# Side-chain edits in a minibinder against an NlpC/P60 family protein

The binder covered a patch of strands and loops on an NlpC/P60 family protein from Nocardioidaceae, where aromatic side chains lay among acidic and basic ones. Every structure and binding effect described here was predicted by computer, and none was measured.

Target sequence: MPTTTGRTFARASALAGALLLSATLIAVPTPGARATAAVAGPVAATPTATPTATPTATPTATPRPKPSFGQRVLSVVSTRRGSPYVYGASGPRRFDCSGLTMWTFRKLGRKLPHSSSAQYGRTKHVRASARRVGDLVFFHDGGGIYHVAIYAGRNRIWHAPYSGARVRKERLWTSAVYYGRVR

Starting minibinder, 71 residues: QEEARRAAIAEAVRLAQQGREEAAYRVLRRELSDVFGPYELARRVHALSSPRTREAARQSLLRRYGLIPSQ

The predicted pose of the binder on its target:
């Protein structure tokens, strides 16, 4: 692989520290078996004609397919929405582009180097037509990789974009990208 | 230095209008890399390619170099 990272940036932009802590509103919609061995102080001890075993009212989860690996990738990276971009950072509260992907995949048991170019060399390269949620998106300038994101489906990406910005999901605005699948 | 930067921005606008975004990016990388990281610059170049966003992007580049007044 040719070594091609866009050159070093001349400077740091404003680096604000934690200006605003966004509430992490992670909607866990239906924890299927979030069992608290909660005490069952039964309220109704009436022997109705129906056997009444009223366990703590855990709704029976509708049968759902298990999340794909890519869906788990998105579930992890989305918890970092709003984290500040900081060059060289790899979490848990601040990230650069490859630091966010490295942190995300580490949470799922996959190791990635802290370099977008190295991540490109480490992944299975896939065509744009075969891209899947959770694939890495590598931005290039015709030869060198200068940025990396996570494909979020519907032509959108999760990433830490640049100094002064925060981790966000947004539309993929260019076709000058390669795709890589973490093994 | 200001003249070179202003000329580079004008050339990048022309190239972007012709649909030549990578060429526009390379022109700006040569002259503006001391201020913008590569992803940030690429976003601005892309904004130059759309008539809807072109003038705002052009002014944003000029403003960052003090070539027109800041806010």
């Amino acid at each position: 692989m040719p070594t091609t990272t866009g050159r070093t940036f001349a400077r740091a932009s404003a680096l604000a520290g934690a200006l605003l802590l966004s509430a992490t509103l992670i909607a866990v919609p239906t924890p299927g078996a979030r069992a608290t061995a909660a005490v069952a102080g039964p309220v109704a001890a009436t022997p109705t004609a129906t056997p009444t075993a009223t366990p703590t009212a855990t709704p029976t989860a509708t049968p759902r397919p298990k999340p794909s690996f890519g869906q788990r990738v998105l579930s992890v990276v989305s918890t970092r929405r709003g984290s500040p971009y900081v060059y060289g950072a790899s979490g848990p509260r601040r990230f650069d582009c490859s630091g966010l992907t490295m942190w995300t995949f580490r949470k799922l048991g996959r190791k990635l180097p802290h370099s977008s170019s190295a991540q490109y060399g480490r992944t299975k390269h896939v065509r744009a037509s075969a891209r899947r949620v959770g694939d890495l998106v590598f931005f290039h300038d015709g030869g060198g990789i200068y940025h990396v994101a996570i494909y979020a489906g519907r032509n959108r990406i999760w990433h830490a974009p640049y100094s002064g910005a925060r981790v966000r999901k947004e539309r993929l605005w260019t076709s000058a990208v390669y795709y890589g699948r973490v093994r | 230095q200001e003249e070179a930067r202003r000329a580079a921005i004008a050339e990048a606008v022309r190239l972007a209008q012709q649909g030549r975004e990578e060429a526009a990016y390379r022109v700006l990388r040569r002259e503006l890399s001391d201020v913008f990281g590569p992803y940030e610059l690429a976003r601005r170049v892309h904004a130059l390619s759309s008539p809807r966003t072109r003038e705002a992007a052009r002014q944003s580049l000029l403003r960052r170099y003090g070539l027109i007044p800041s806010q």

The binder met this surface mainly through helix 3. Its Y39 lay against target F139, Y146, H147, H159, P161, Y162 and W173, and formed hydrogen bonds with E170 and W173. Binder P38, E40, A42, R43 and H46 made the surrounding contacts, joined by Y25 from helix 2. Each step was compared with the parent sequence, meaning the best design up to that point.

## Step 1: S70→Y

S70→Y, in the binder's C-terminal loop, was predicted to be severely damaging. The serine had no lasting contact with the target, yet the tyrosine variant could not be placed with confidence. The contacts did not explain this loss, and the edit was dropped.

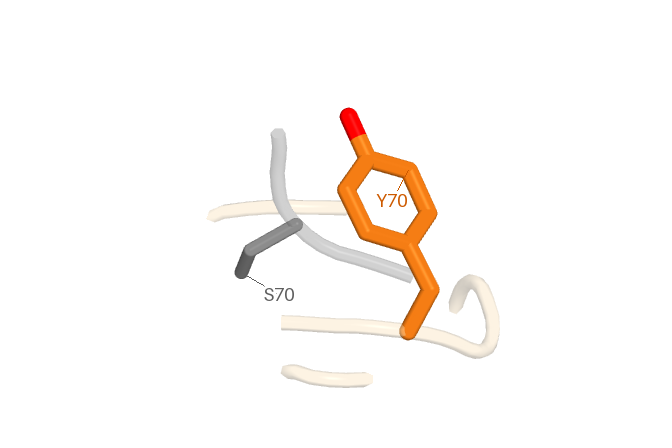
S70→Y, with the old side chain gray and the new one orange; target residues, blue in other close-ups, were too distant to be drawn. Each close-up shows one of several predicted models, with close polar atoms joined by dashes; the text goes by what most predictions agree on, which may be fewer bonds.

## Step 2: R43→F

With R43→F in helix 3, the variant came out far behind in the prediction. The arginine had formed a salt bridge with target E170 and rested against W173, although it also lay near the like charge of target R168. No reliable binding arrangement emerged with phenylalanine. Losing the salt bridge probably cost more than any relief from repulsion, and R43 stayed.

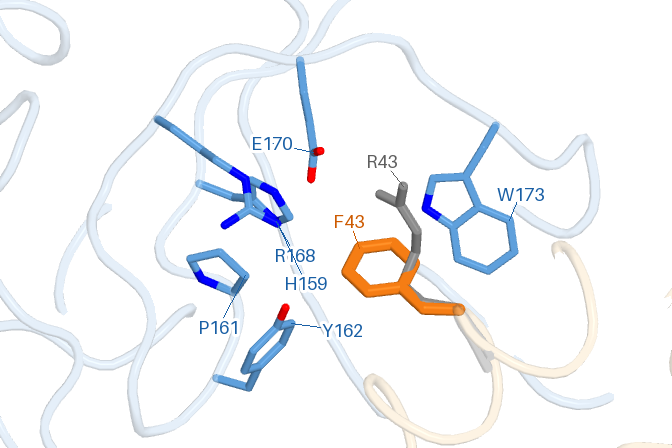
R43→F with target H159, P161, Y162, R168, E170 and W173.

## Step 3: R29→W

The helix 2 edit R29→W made binding much less likely, by the model. Arginine had made no steady target contact, so no lost interaction accounted for the variant's uncertain placement. A large hydrophobic ring may have been a poor substitute for a flexible, charged side chain, and it was not kept.

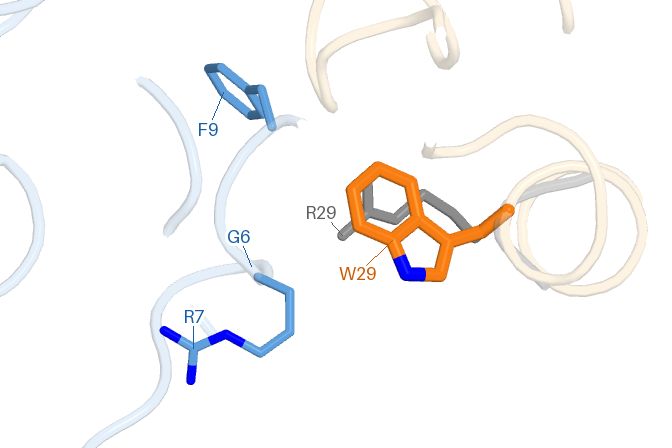
R29→W with target G6, R7 and F9.

## Step 4: H46→M

A far weaker binder was expected from H46→M in helix 3. Histidine had lain against target W173, whereas the methionine variant had no well-defined position on the target. A flat, rigid ring may have suited the tryptophan better than a flexible chain did. The parent sequence kept its histidine.

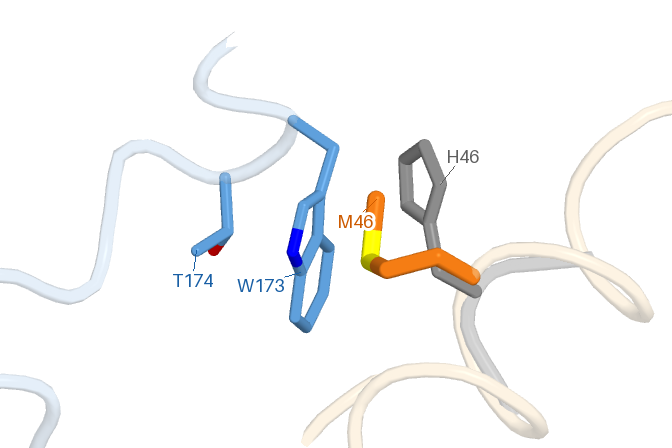
H46→M with target W173 and T174.

## Step 5: P38→V and A42→W

Together, P38→V and A42→W were predicted to be highly damaging, and both were discarded. These helix 3 residues had touched target Y146, with alanine also meeting W173, and no dependable complex was obtained after the edits. Tryptophan may have overfilled the space beside those rings, but its effect could not be separated from the loss of proline.

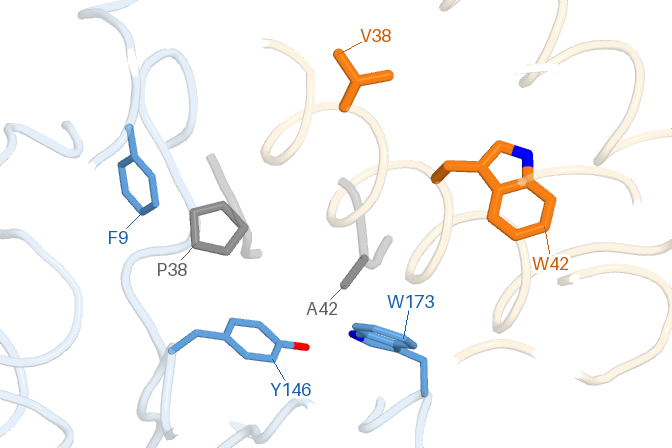
P38→V and A42→W with target F9, Y146 and W173.

## Step 6: Y25→D

Y25→D, in helix 2, fell far behind the parent sequence in the prediction and was rejected. The tyrosine had leaned on target D141, while the aspartate variant found no convincing fit. The edit removed a broad ring and introduced a negative charge near an acidic target residue, and either change could have hurt.

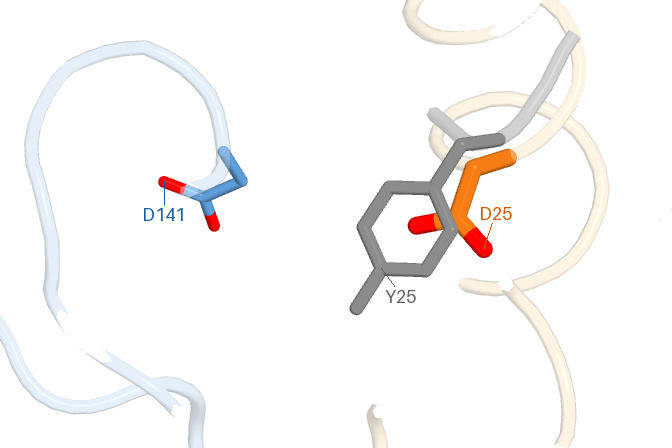
Y25→D with target D141.

## Step 7: P38→D

By the model, the P38→D variant was much less likely to bind. Proline, early in helix 3, had offered a nonpolar surface to target Y146, and with aspartate the binder's placement became uncertain. A carboxylate, which is costly to take out of water, was plausibly a poor partner for that ring. The starting design remained the parent sequence.

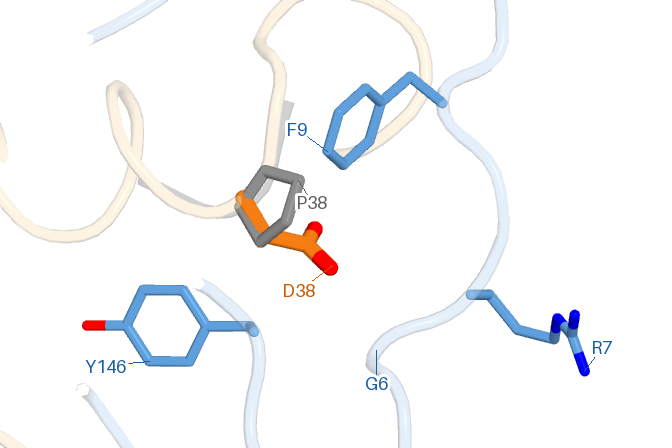
P38→D with target G6, R7, F9 and Y146.

## Step 8: Y25→F

Y25→F, in helix 2, came out ahead in the prediction and entered the parent sequence. Phenylalanine preserved the contact with target D141 and, as the binder shifted, also reached Y146. Since the edit removed only a hydroxyl group, the result suggested that this position preferred a nonpolar side chain, in keeping with the loss seen for aspartate.

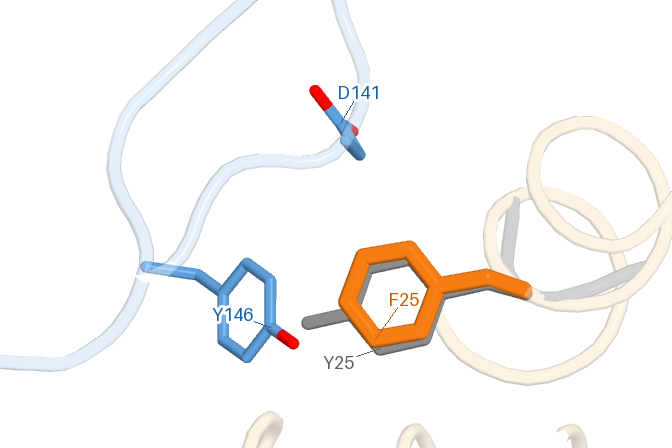
Y25→F with target D141 and Y146.

## Step 9: R43→W

The R43→W variant was expected to be a weaker binder and was set aside. In a shifted complex, tryptophan still touched target W173 from helix 3, but both the salt bridge to E170 and the charge repulsion with R168 were gone. As with phenylalanine, an aromatic ring apparently could not make up for arginine's pairing with the glutamate.

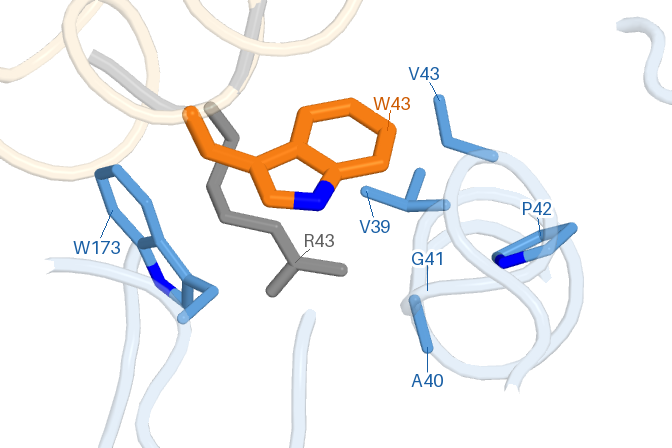
R43→W with target W173 and the target segment from V39 to V43.

## Step 10: R26→K and A42→V

Combining R26→K in helix 2 with A42→V in helix 3 put the design far behind in the prediction. In the parent sequence, R26 had donated a hydrogen bond to the backbone of target D141, and A42 had sat against target Y146 and W173. The variant could not be positioned reliably. The shorter lysine may have missed that bond, or the branched valine may have crowded the rings; neither was tested alone or kept.

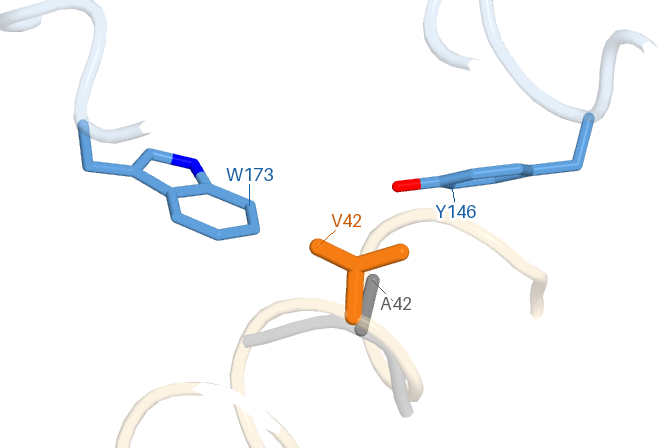
A42→V with target Y146 and W173.

## Step 11: G19→Y

The model found G19→Y, in the loop before helix 2, strongly damaging. Glycine had no persistent target contact, and the tyrosine variant gave no trustworthy complex, so the interface offered no explanation. The loop may have needed a backbone conformation that glycine adopts more easily than other residues. G19 was retained.

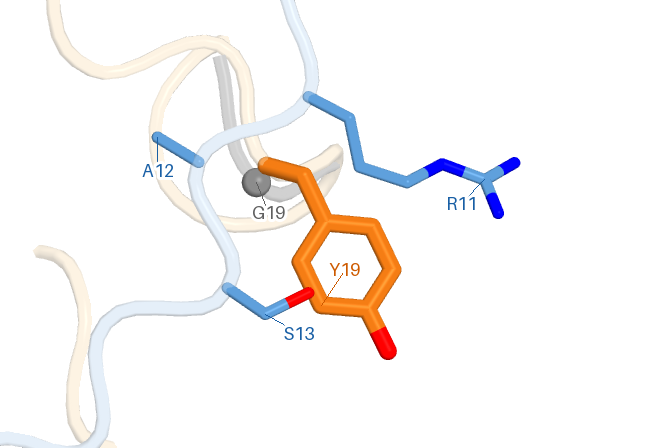
G19→Y with target R11, A12 and S13.

## Step 12: E40→R and R52→M

The pair E40→R and R52→M was expected to give a much weaker binder and was not carried forward. In helix 3, R40 kept the glutamate's contact with target Y162 and added a hydrogen bond to the backbone of S163 as the binder moved. Binder loop position 52 had no stable contact before or after. Extra positive charge near binder R43 may have outweighed the new bond, although neither edit was isolated.

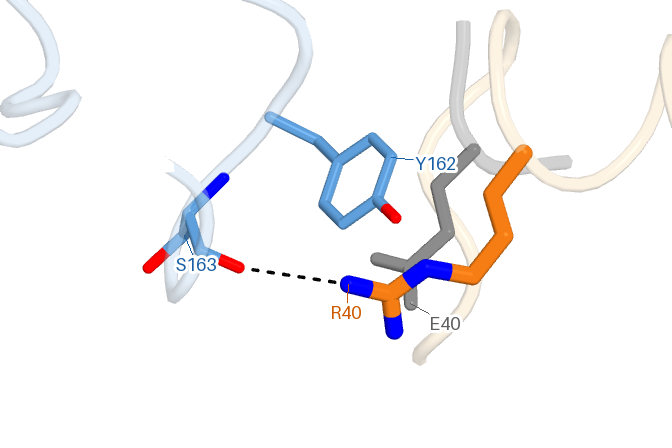
E40→R with target Y162 and S163.

## Step 13: R52→G

R52→G was predicted to be tolerated, ranking about level with the parent sequence. The binder shifted, but neither arginine nor glycine engaged the target steadily from this loop. The arginine thus seemed dispensable, which cast suspicion on E40→R in the previous step without clearing methionine. The parent sequence was unchanged.

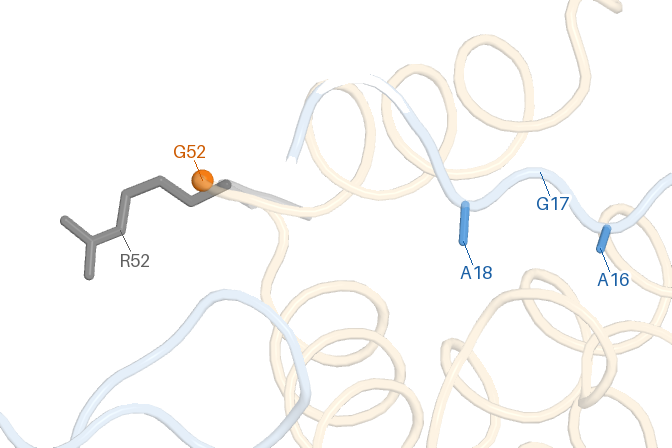
R52→G with target A16, G17 and A18.

## Step 14: F25→I

F25→I came out about even in the prediction, so phenylalanine stayed. Isoleucine touched target D141 but lost Y146, while a shift brought binder E22 against target A176 and binder R26 against D141. Those gains may have compensated, or nonpolar character may simply have mattered more than an aromatic ring at this helix 2 position.

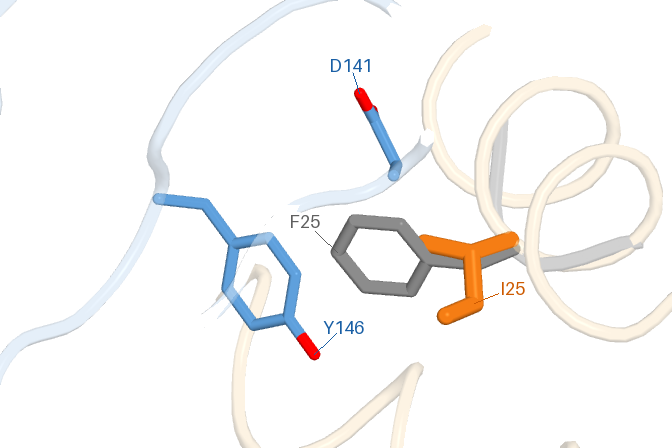
F25→I with target D141 and Y146.

## Step 15: S50→D and Y65→L

Made together, S50→D and Y65→L were predicted to be advantageous, and both joined the parent sequence. Neither binder position, 50 in a loop or 65 in helix 4, held a consistent target contact before or after. The binder did settle differently, perhaps through an effect on its own fold or charge, but the contacts left the gain unexplained and neither edit could be credited alone.

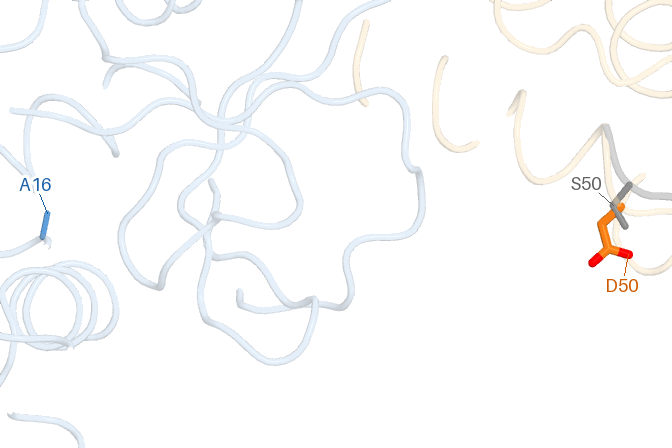
S50→D with target A16.

## Step 16: E22→N

With E22→N in helix 2, the design was expected to be a stronger binder, and the edit was adopted. Glutamate had rested against target D141; asparagine maintained that contact in a shifted complex and added a hydrogen bond to the D141 backbone. The neutral amide probably helped by supplying a hydrogen-bond donor and by removing a negative charge beside the aspartate.

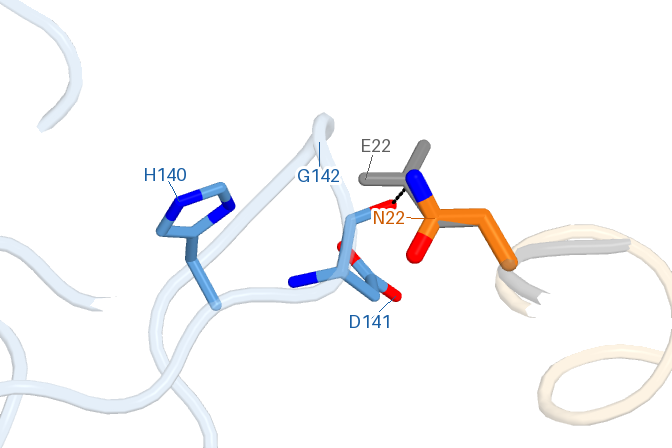
E22→N with target H140, D141 and G142.

## The design with E22→N, Y25→F, S50→D and Y65→L

The best design overall carried these four edits. It came out far ahead of the start in the prediction, and its interface was modelled with confidence.

Final sequence: QEEARRAAIAEAVRLAQQGRENAAFRVLRRELSDVFGPYELARRVHALSDPRTREAARQSLLRRLGLIPSQ

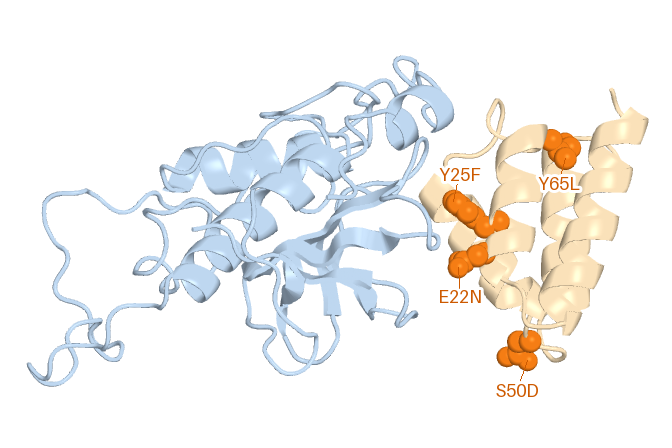
The whole final complex, with the target pale blue, the binder pale orange and the side chains that differed from the start as orange spheres.

## What the predictions favored on this target

The predictions favored keeping the face of helix 3 intact. Binder Y39 lay at its center, fitting among the target's rings and bonding to E170 and W173, though it was never edited and its importance was inferred from contacts alone. Around it, the preferred binder residues were proline at 38 against target Y146, arginine at 43 to pair with E170, and histidine at 46 against W173. A small alanine at 42 and a glutamate at 40, beside target Y162, also appeared suitable, but that evidence came only from paired edits.

On helix 2, the predictions favored side chains that complemented target D141: a neutral hydrogen-bond donor at 22 and a nonpolar residue, phenylalanine or isoleucine, at 25. Binder R26 completed this group in the final model, with a backbone hydrogen bond and a salt bridge to D141. Away from the interface, binder D50 and L65 were favored as a pair.

The changes to avoid, by the model, were acidic residues at binder positions 22, 25 and 38, aromatic replacements for R43, methionine at 46, and possibly added bulk at 42 or positive charge at 40. Large aromatic residues at 19, 29 and 70 were also strongly disfavored, so a position without steady target contacts was not necessarily free to change.